Mutating an antibody Fv against a DUF6591 domain-containing protein

The target is a DUF6591 domain-containing protein from Paratractidigestivibacter sp., possibly a single domain of it.

Target sequence: MWESDSLFKVSIESPRELTELTWPTVGPASVVPAPESTMGKTDVNTSDRYCVWIGNTPIKSYSAYVDKLMSAGFNVDYSRSEKWFKAKNAEGYDILAEYLGYDTMYIWVDVPEE

Starting antibody, with heavy and light chains each numbered sequentially: VH: EVKLLESGGGLVQPGGSLKLSCAASGFDFSNDWMNWVRQAPGKGLEWIGEIYPFIGFKNYTPSLKDKFIISRDNAKNTLYLQMIKVRSEDTALYYCVRVNRLKSSFESWGQGTLVTVSA VL: QAVVTQESALTTSPGETVTLTCRSSTGADPSLERANWVQEKPDHLFTGLIGGTSNRVPGVPARFSGSLIGDKAALTITGAQTEDEAIYFCALDYDFVWVFGGGTKLTVL

Co-folded model of the target and the binder:
Amino acid sequence: MWESDSLFKVSIESPRELTELTWPTVGPASVVPAPESTMGKTDVNTSDRYCVWIGNTPIKSYSAYVDKLMSAGFNVDYSRSEKWFKAKNAEGYDILAEYLGYDTMYIWVDVPEE
Amino acid sequence: EVKLLESGGGLVQPGGSLKLSCAASGFDFSNDWMNWVRQAPGKGLEWIGEIYPFIGFKNYTPSLKDKFIISRDNAKNTLYLQMIKVRSEDTALYYCVRVNRLKSSFESWGQGTLVTVSA
Amino acid sequence: QAVVTQESALTTSPGETVTLTCRSSTGADPSLERANWVQEKPDHLFTGLIGGTSNRVPGVPARFSGSLIGDKAALTITGAQTEDEAIYFCALDYDFVWVFGGGTKLTVL
């Protein structure tokens, strides 16, 4: 059982708990540019939703990844701050990208609502 | 219909412990963030913390992190709050809340369970 | 220790427009795009109204709207109704930690 006293990056998101991750080529993640880092841990992986922690991602790399998401069409109804980003693409996919600290980001992708 | 039902509140002596439960239905519990919020008598709301879906990573208000343990059982659709070495200031209604992370909204609230800390 | 400040009480009348505000009172900078508004009615009945600063929770009447006014989050009730008499809490996000304001008691007379 993995626990953190609000410093989740110490217990769960430590480098030893992230492993090599191949970005999915099917499902919700297939419409999202792969992040540069290949170190991650999948949280949710269903036909409707993909959620993942990606390590080795300093705040500047997180910001660059958000730029990449926007260039890939995730620029509809968007909201962006230094550590948080949400948007839709033209097909209605929802994305959330959060910088959690300690060189770790969290990516959430939902398929369009019906 | 989303439903959240807290239970396990009651009278507890200072220094004691108590584990609250929140039974969830009407949504895919295992795929959602769950939260605890409390309201002391005559006071405002205080966010206690959240727990992530599958791995169950927890994030707390920093001043409360040594007082509470949030946990979940996805097979039972149940959220838990373990209270540790309670004090009189922990007397409150404790609410289970589903927060929609994409929309950043405190969408669904339980009715609360009352914890009274009294000597 | 982040502190979120709201008006303690406001009075309005049916049909009038009223705006409640919510701001950070400390040096920490909240993520203002994630502001929340929650309504409390008797007996401790809590209903989410607004999330993401301006997104109405499904089922919330259209008279409720959320916005930013400078460095403040704002809840506007356009055409207040007597059933809107309640306590309204805002929450601001500080690096993924939510902090609620003290609540605004809205009286509709």

Every structure and binding effect described here is computed, and none is measured.

What does light S31V, in CDR-L1, do to the starting design?

Result: Predicted binding is weaker. Light S31 only grazes target S81, and with valine the antibody has no reliably modelled position on the target. A branched, nonpolar side chain may suit this loop less well than a small polar one, but so faint a contact does not explain the drop. The starting design remains the running best.

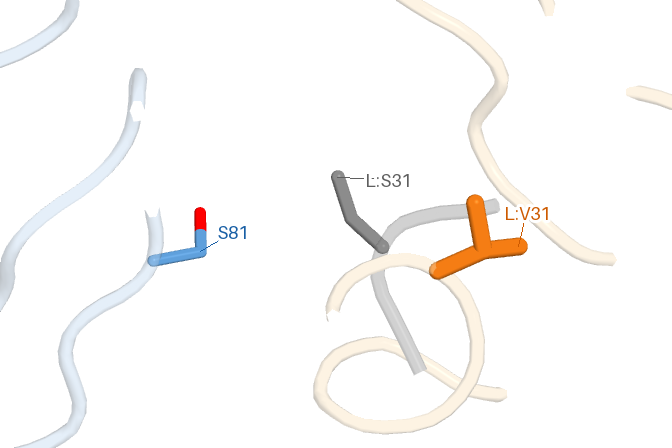
Light S31V beside target S81, with the variant laid onto the earlier pose, the old side chain gray, the new one orange and target residues blue. Throughout, dashed lines are the polar contacts of just the one model drawn; the description keeps to bonds found in a majority of the models.

How does the antibody fare with heavy F54Q in CDR-H2 and light F96N in CDR-L3 together?

Result: The pair is predicted to be tolerated, ranking about level with the running best. Heavy Q54 keeps the phenylalanine's backbone hydrogen bond and packing with target D43, but gives up target V44. Light F96 lies against target W84, E98, Y99 and L100, whereas the smaller asparagine only brushes W84, E98 and L100. Light E33 also loses its hydrogen bond to target S81. A gain from one mutation could be masking a loss from the other, and neither is carried forward.

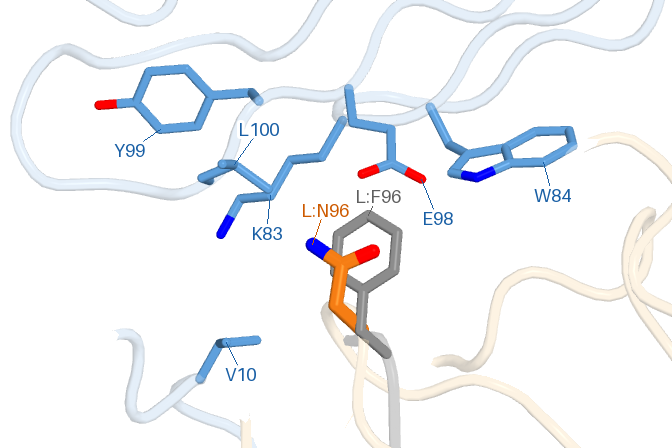
Light F96N with target V10, K83, W84, E98, Y99 and L100.

What about light F96Y on its own?

Result: This design ranks lower, and the mutation is dropped. The phenylalanine's packing around target W84 gives way to an uncertain placement of the antibody. Tyrosine adds only a hydroxyl, which may be hard to fit into this patch. Polarity alone is a doubtful explanation, since asparagine is tolerated here when paired with heavy F54Q.

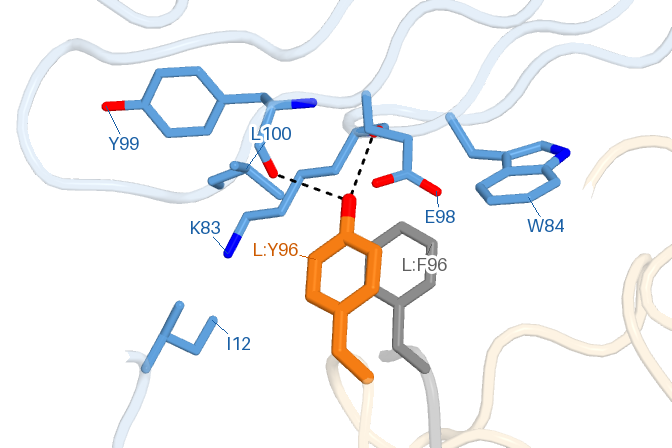
Light F96Y with target I12, K83, W84, E98, Y99 and L100.

What happens with heavy W33H, in CDR-H1?

Result: The mutation is predicted to be advantageous. Histidine rests against target Y106 and W108, just as tryptophan does. Elsewhere, heavy P53 gains packing with target D43, and light R34 forms a salt bridge with target E98. The smaller ring may preserve the aromatic contact while letting other loops settle closer. This design becomes the running best.

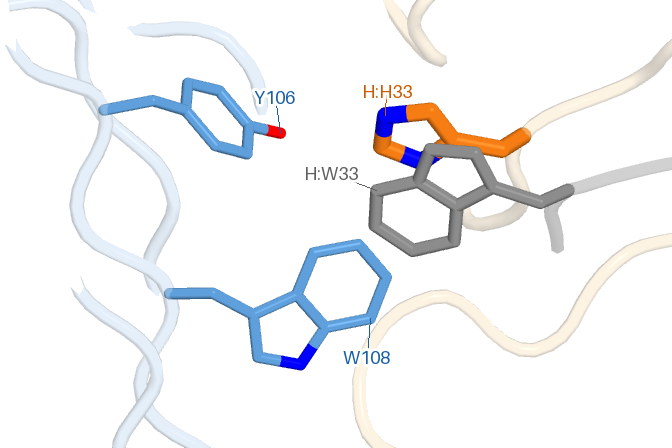
Heavy W33H with target Y106 and W108.

How does light Y94G, in CDR-L3, compare with the running best?

Result: Predicted binding is much weaker. The tyrosine sits against target F8, and with glycine no dependable arrangement of the complex emerges. Glycine removes an aromatic contact and makes the backbone more flexible, so the cost could lie in the interface, the shape of the loop or both. Light Y94 stays.

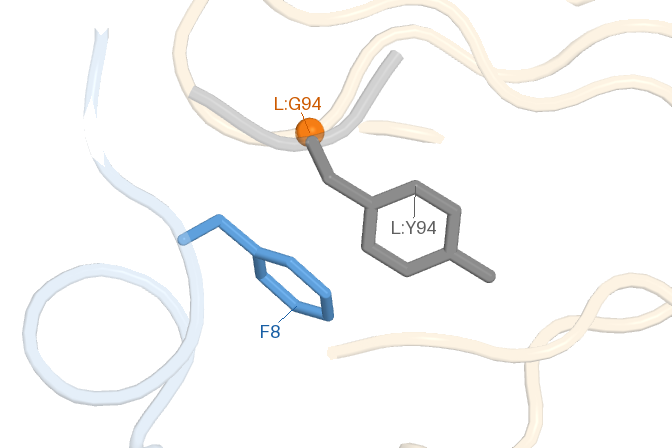
Light Y94G near target F8, with the variant laid onto the earlier pose.

What comes of combining heavy Y52F and heavy F54Q, both in CDR-H2?

Result: The design ranks far higher. Heavy Y52 contacts target W53 and Y106, while F52, lacking the hydroxyl, contacts target L100 and Y106. Heavy Q54 retains the packing and backbone hydrogen bond to target D43. Nearby, heavy H33 gains a hydrogen bond to target Y106, and heavy I55 now packs against target D43.

A plain ring plausibly suits the leucine and tyrosine surface, and a polar amide the neighborhood of an aspartate, but this comparison cannot divide the credit. Both mutations join heavy W33H in the running best.

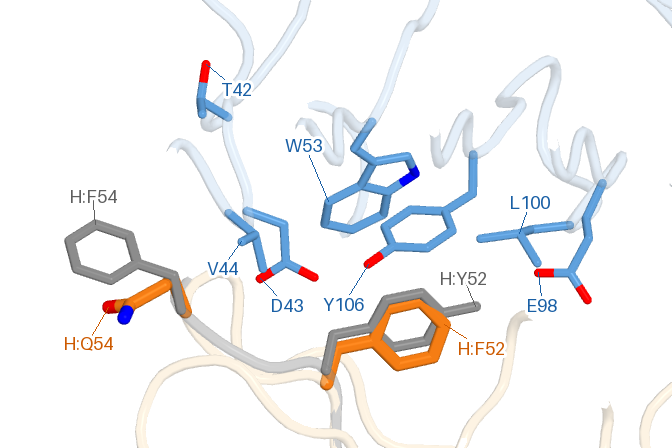
Heavy Y52F and F54Q with target T42, D43, V44, W53, E98, L100 and Y106.

What is the effect of heavy P53K, between those two positions?

Result: It is predicted to be severely damaging. Lysine keeps the proline's packing with target D43 and V44 and adds a backbone hydrogen bond to D43, but its neighbors rearrange. Heavy F52 leaves target L100 and, along with heavy Q54, meets target W53. Heavy I55 loses its contact with target K41 and its own backbone hydrogen bond to D43. Proline's rigidity probably holds the loop in a shape that serves these neighbors, and it is retained.

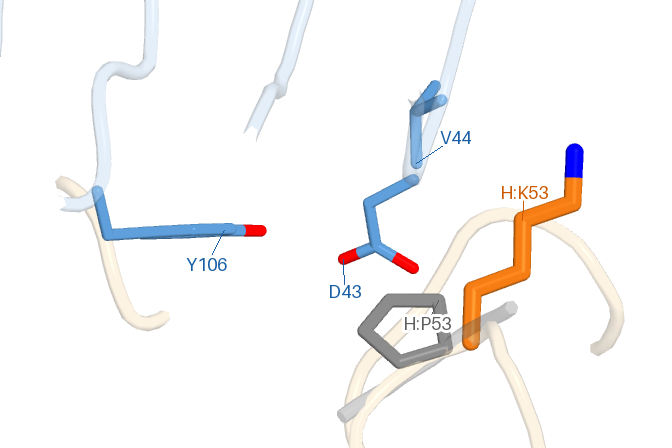
Heavy P53K with target D43, V44 and Y106.

Where does the design rank with heavy I55V in CDR-H2 and heavy K103E in CDR-H3?

Result: Predicted binding is essentially unchanged. Valine keeps the isoleucine's contacts with target K41, D43 and W53, including the backbone hydrogen bond. Heavy K103 is only marginally in touch with target K86 and E113, whereas glutamate forms a salt bridge with K86.

The antibody also shifts on the target. Heavy F52 trades target L100 for W53, and the salt bridges from heavy D32 to target R49 and from light R34 to target E98 disappear. Gains and losses may cancel, and the running best stays as it is.

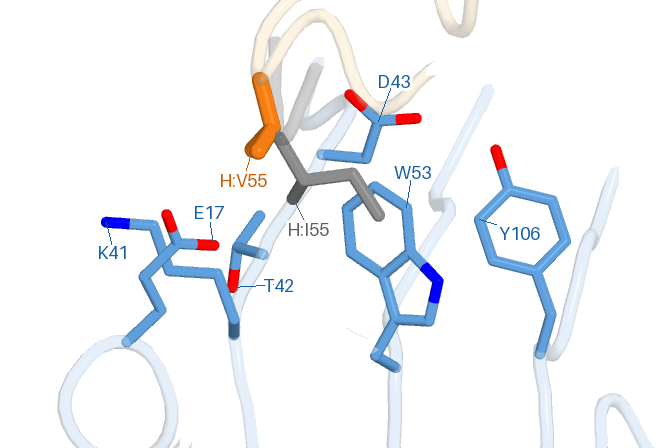
Heavy I55V with target E17, K41, T42, D43, W53 and Y106.

How do heavy L102V in CDR-H3 and light R34K in CDR-L1 fare as a pair?

Result: Together they rank far lower, and neither is kept. Heavy L102 spans target D94, I95, L96, W108 and D110, and the shorter valine no longer reaches I95 or D110. Light K34 preserves the arginine's packing with target W84 and its salt bridge to target E98. Heavy K103 gains a salt bridge to target D94 but also approaches the like charge of target K88. The leucine's lost reach is a plausible cause, though neither mutation is tested alone.

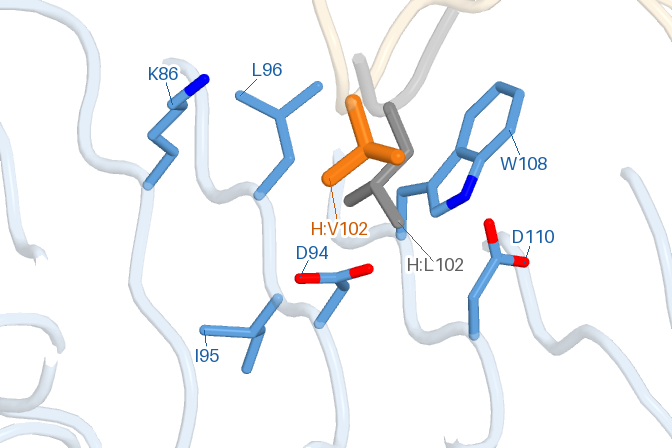
Heavy L102V with target K86, D94, I95, L96, W108 and D110.

What follows from heavy F57G, in CDR-H2?

Result: The mutation is predicted to be tolerated, with no clear gain or loss. The phenylalanine leans on target W53, while glycine barely reaches target S11 and W53. Heavy F52 picks up contact with W53, which may compensate, although heavy I55 loses packing with target D43 and light R34 loses its salt bridge to target E98. The ring appears dispensable in this design, but the running best keeps it.

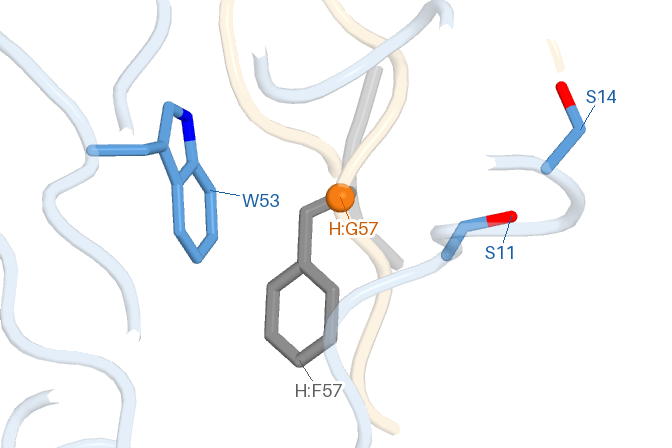
Heavy F57G with target S11, S14 and W53.

What does heavy D32Y, in CDR-H1, change?

Result: Predicted binding is stronger. The aspartate's salt bridge with target R49 is replaced by only a glancing contact, so the benefit seems to arise elsewhere. Heavy I55 gains packing with target Y106, heavy N100 meets target W108, and heavy G56 makes a backbone hydrogen bond to target E17, while light F96 loses target L100. Tyrosine may help the heavy loops seat differently, outweighing a salt bridge that competes with water. The mutation is carried into the running best.

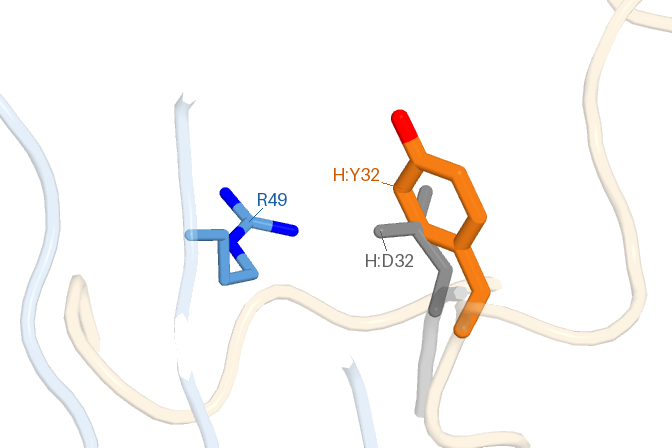
Heavy D32Y with target R49.

What if heavy Q54F restores the starting residue at that position?

Result: The design ranks much lower. Both residues pack against target D43 and make a backbone hydrogen bond to it, so the direct contacts do not explain the gap. Around them, heavy I55 loses target Y106, heavy G56 loses its bond to target E17, and heavy F57 exchanges target L100 for F8. New contacts from heavy N31 to target R49 and from heavy R101 to target L96 apparently do not compensate. This single change shows that the predictions favor glutamine in this background, perhaps for its effect on the loop, and it stays.

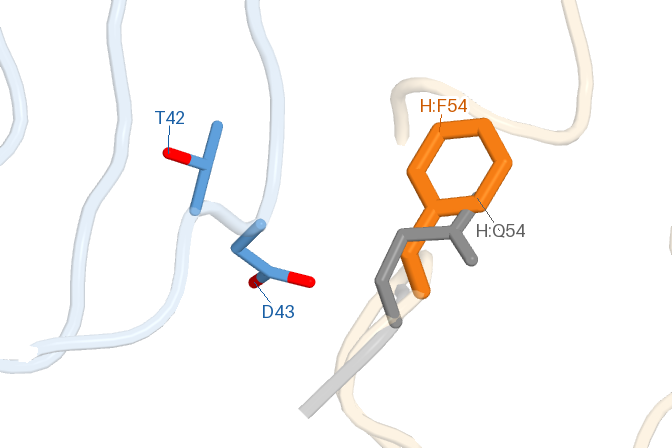
Heavy Q54F with target T42 and D43.

How does heavy I55V behave alone in the current running best?

Result: It is predicted to be damaging. Isoleucine contacts target K41, D43, W53 and Y106, with a backbone hydrogen bond to D43, but valine holds on to K41 alone. Heavy G56 loses target E17, heavy N100 loses target W108 and heavy L102 loses target L96, despite gains such as heavy F52 meeting target W53. The extra carbon may matter more now that isoleucine reaches Y106, or heavy K103E may have offset the cost in the earlier pairing. Isoleucine is retained.

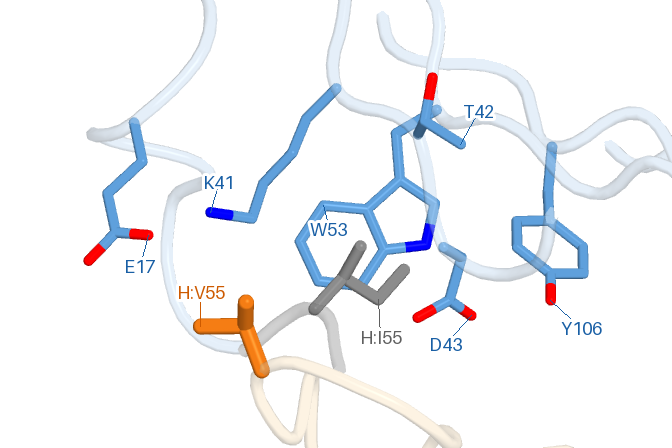
Heavy I55V with target E17, K41, T42, D43, W53 and Y106.

What happens with heavy Y32R in CDR-H1 and heavy K103G in CDR-H3?

Result: Predicted binding is weaker, and the pair is set aside. Where tyrosine skims target R49, arginine brings a second positive charge close to it. Heavy K103 forms salt bridges with target D94 and E113 in the running best, and glycine makes no lasting contact. The antibody shifts, gaining hydrogen bonds from heavy N31 to R49 but losing those from heavy H33 to target Y106 and from heavy G56 to target E17. Repulsion, the lost salt bridges or both could be responsible.

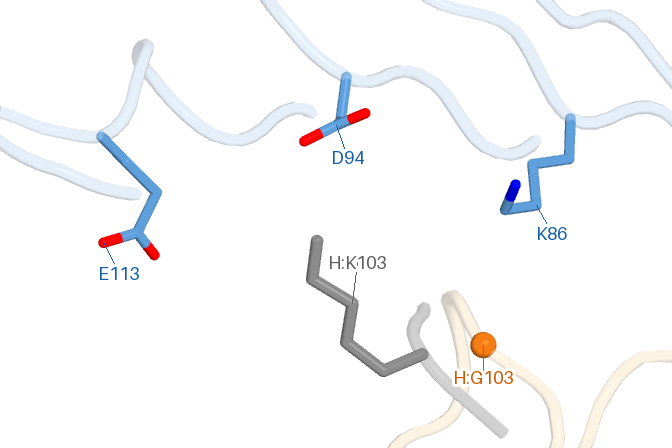
Heavy K103G with target K86, D94 and E113.

The best design overall carries heavy D32Y, W33H, Y52F and F54Q, with the light chain unchanged. It ranks far higher than the starting design, and its interface is predicted with confidence.

Final sequence: VH: EVKLLESGGGLVQPGGSLKLSCAASGFDFSNYHMNWVRQAPGKGLEWIGEIFPQIGFKNYTPSLKDKFIISRDNAKNTLYLQMIKVRSEDTALYYCVRVNRLKSSFESWGQGTLVTVSA VL: QAVVTQESALTTSPGETVTLTCRSSTGADPSLERANWVQEKPDHLFTGLIGGTSNRVPGVPARFSGSLIGDKAALTITGAQTEDEAIYFCALDYDFVWVFGGGTKLTVL

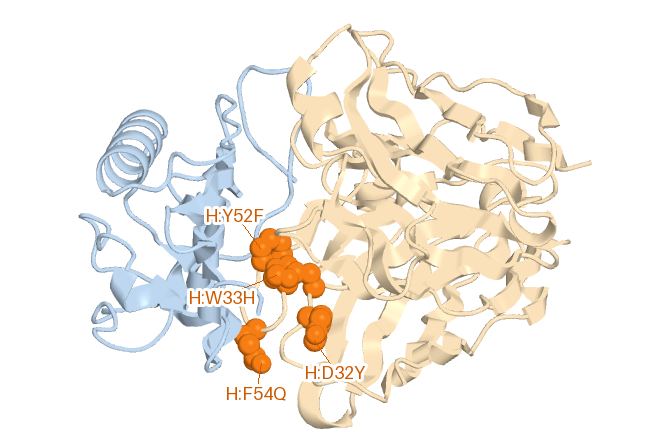
The whole final complex, with the target pale blue, the antibody pale orange and the side chains that differ from the start shown as orange spheres.

Against this target, the predictions favor close packing on the strand residues around Y106 and W108. Heavy 33 does better with a compact histidine that can both pack and hydrogen bond. In CDR-H2, the favored arrangement is a rigid proline at 53, glutamine at 54 beside target D43, and isoleucine at 55 reaching from target K41 to Y106. Phenylalanine at heavy 52 covers target L100, though its own contribution is not isolated. At heavy 32, tyrosine is preferred even at the cost of a salt bridge.

In CDR-H3, heavy R101 pairs with target E98, L102 lies across target L96 and W108, and K103 meets target D94 and E113. The light chain covers target W84 with R34 and F96, and R34 and D95 form salt bridges to target E98 and K83, respectively.

The predictions argue against lysine at heavy 53, phenylalanine at heavy 54 and valine at heavy 55 in the final background, and against light S31V, Y94G and F96Y. Heavy L102V with light R34K, and heavy Y32R with heavy K103G, are disfavored as pairs. Throughout, a gained or lost bond at the mutated residue is a poor guide unless the neighboring contacts are weighed too.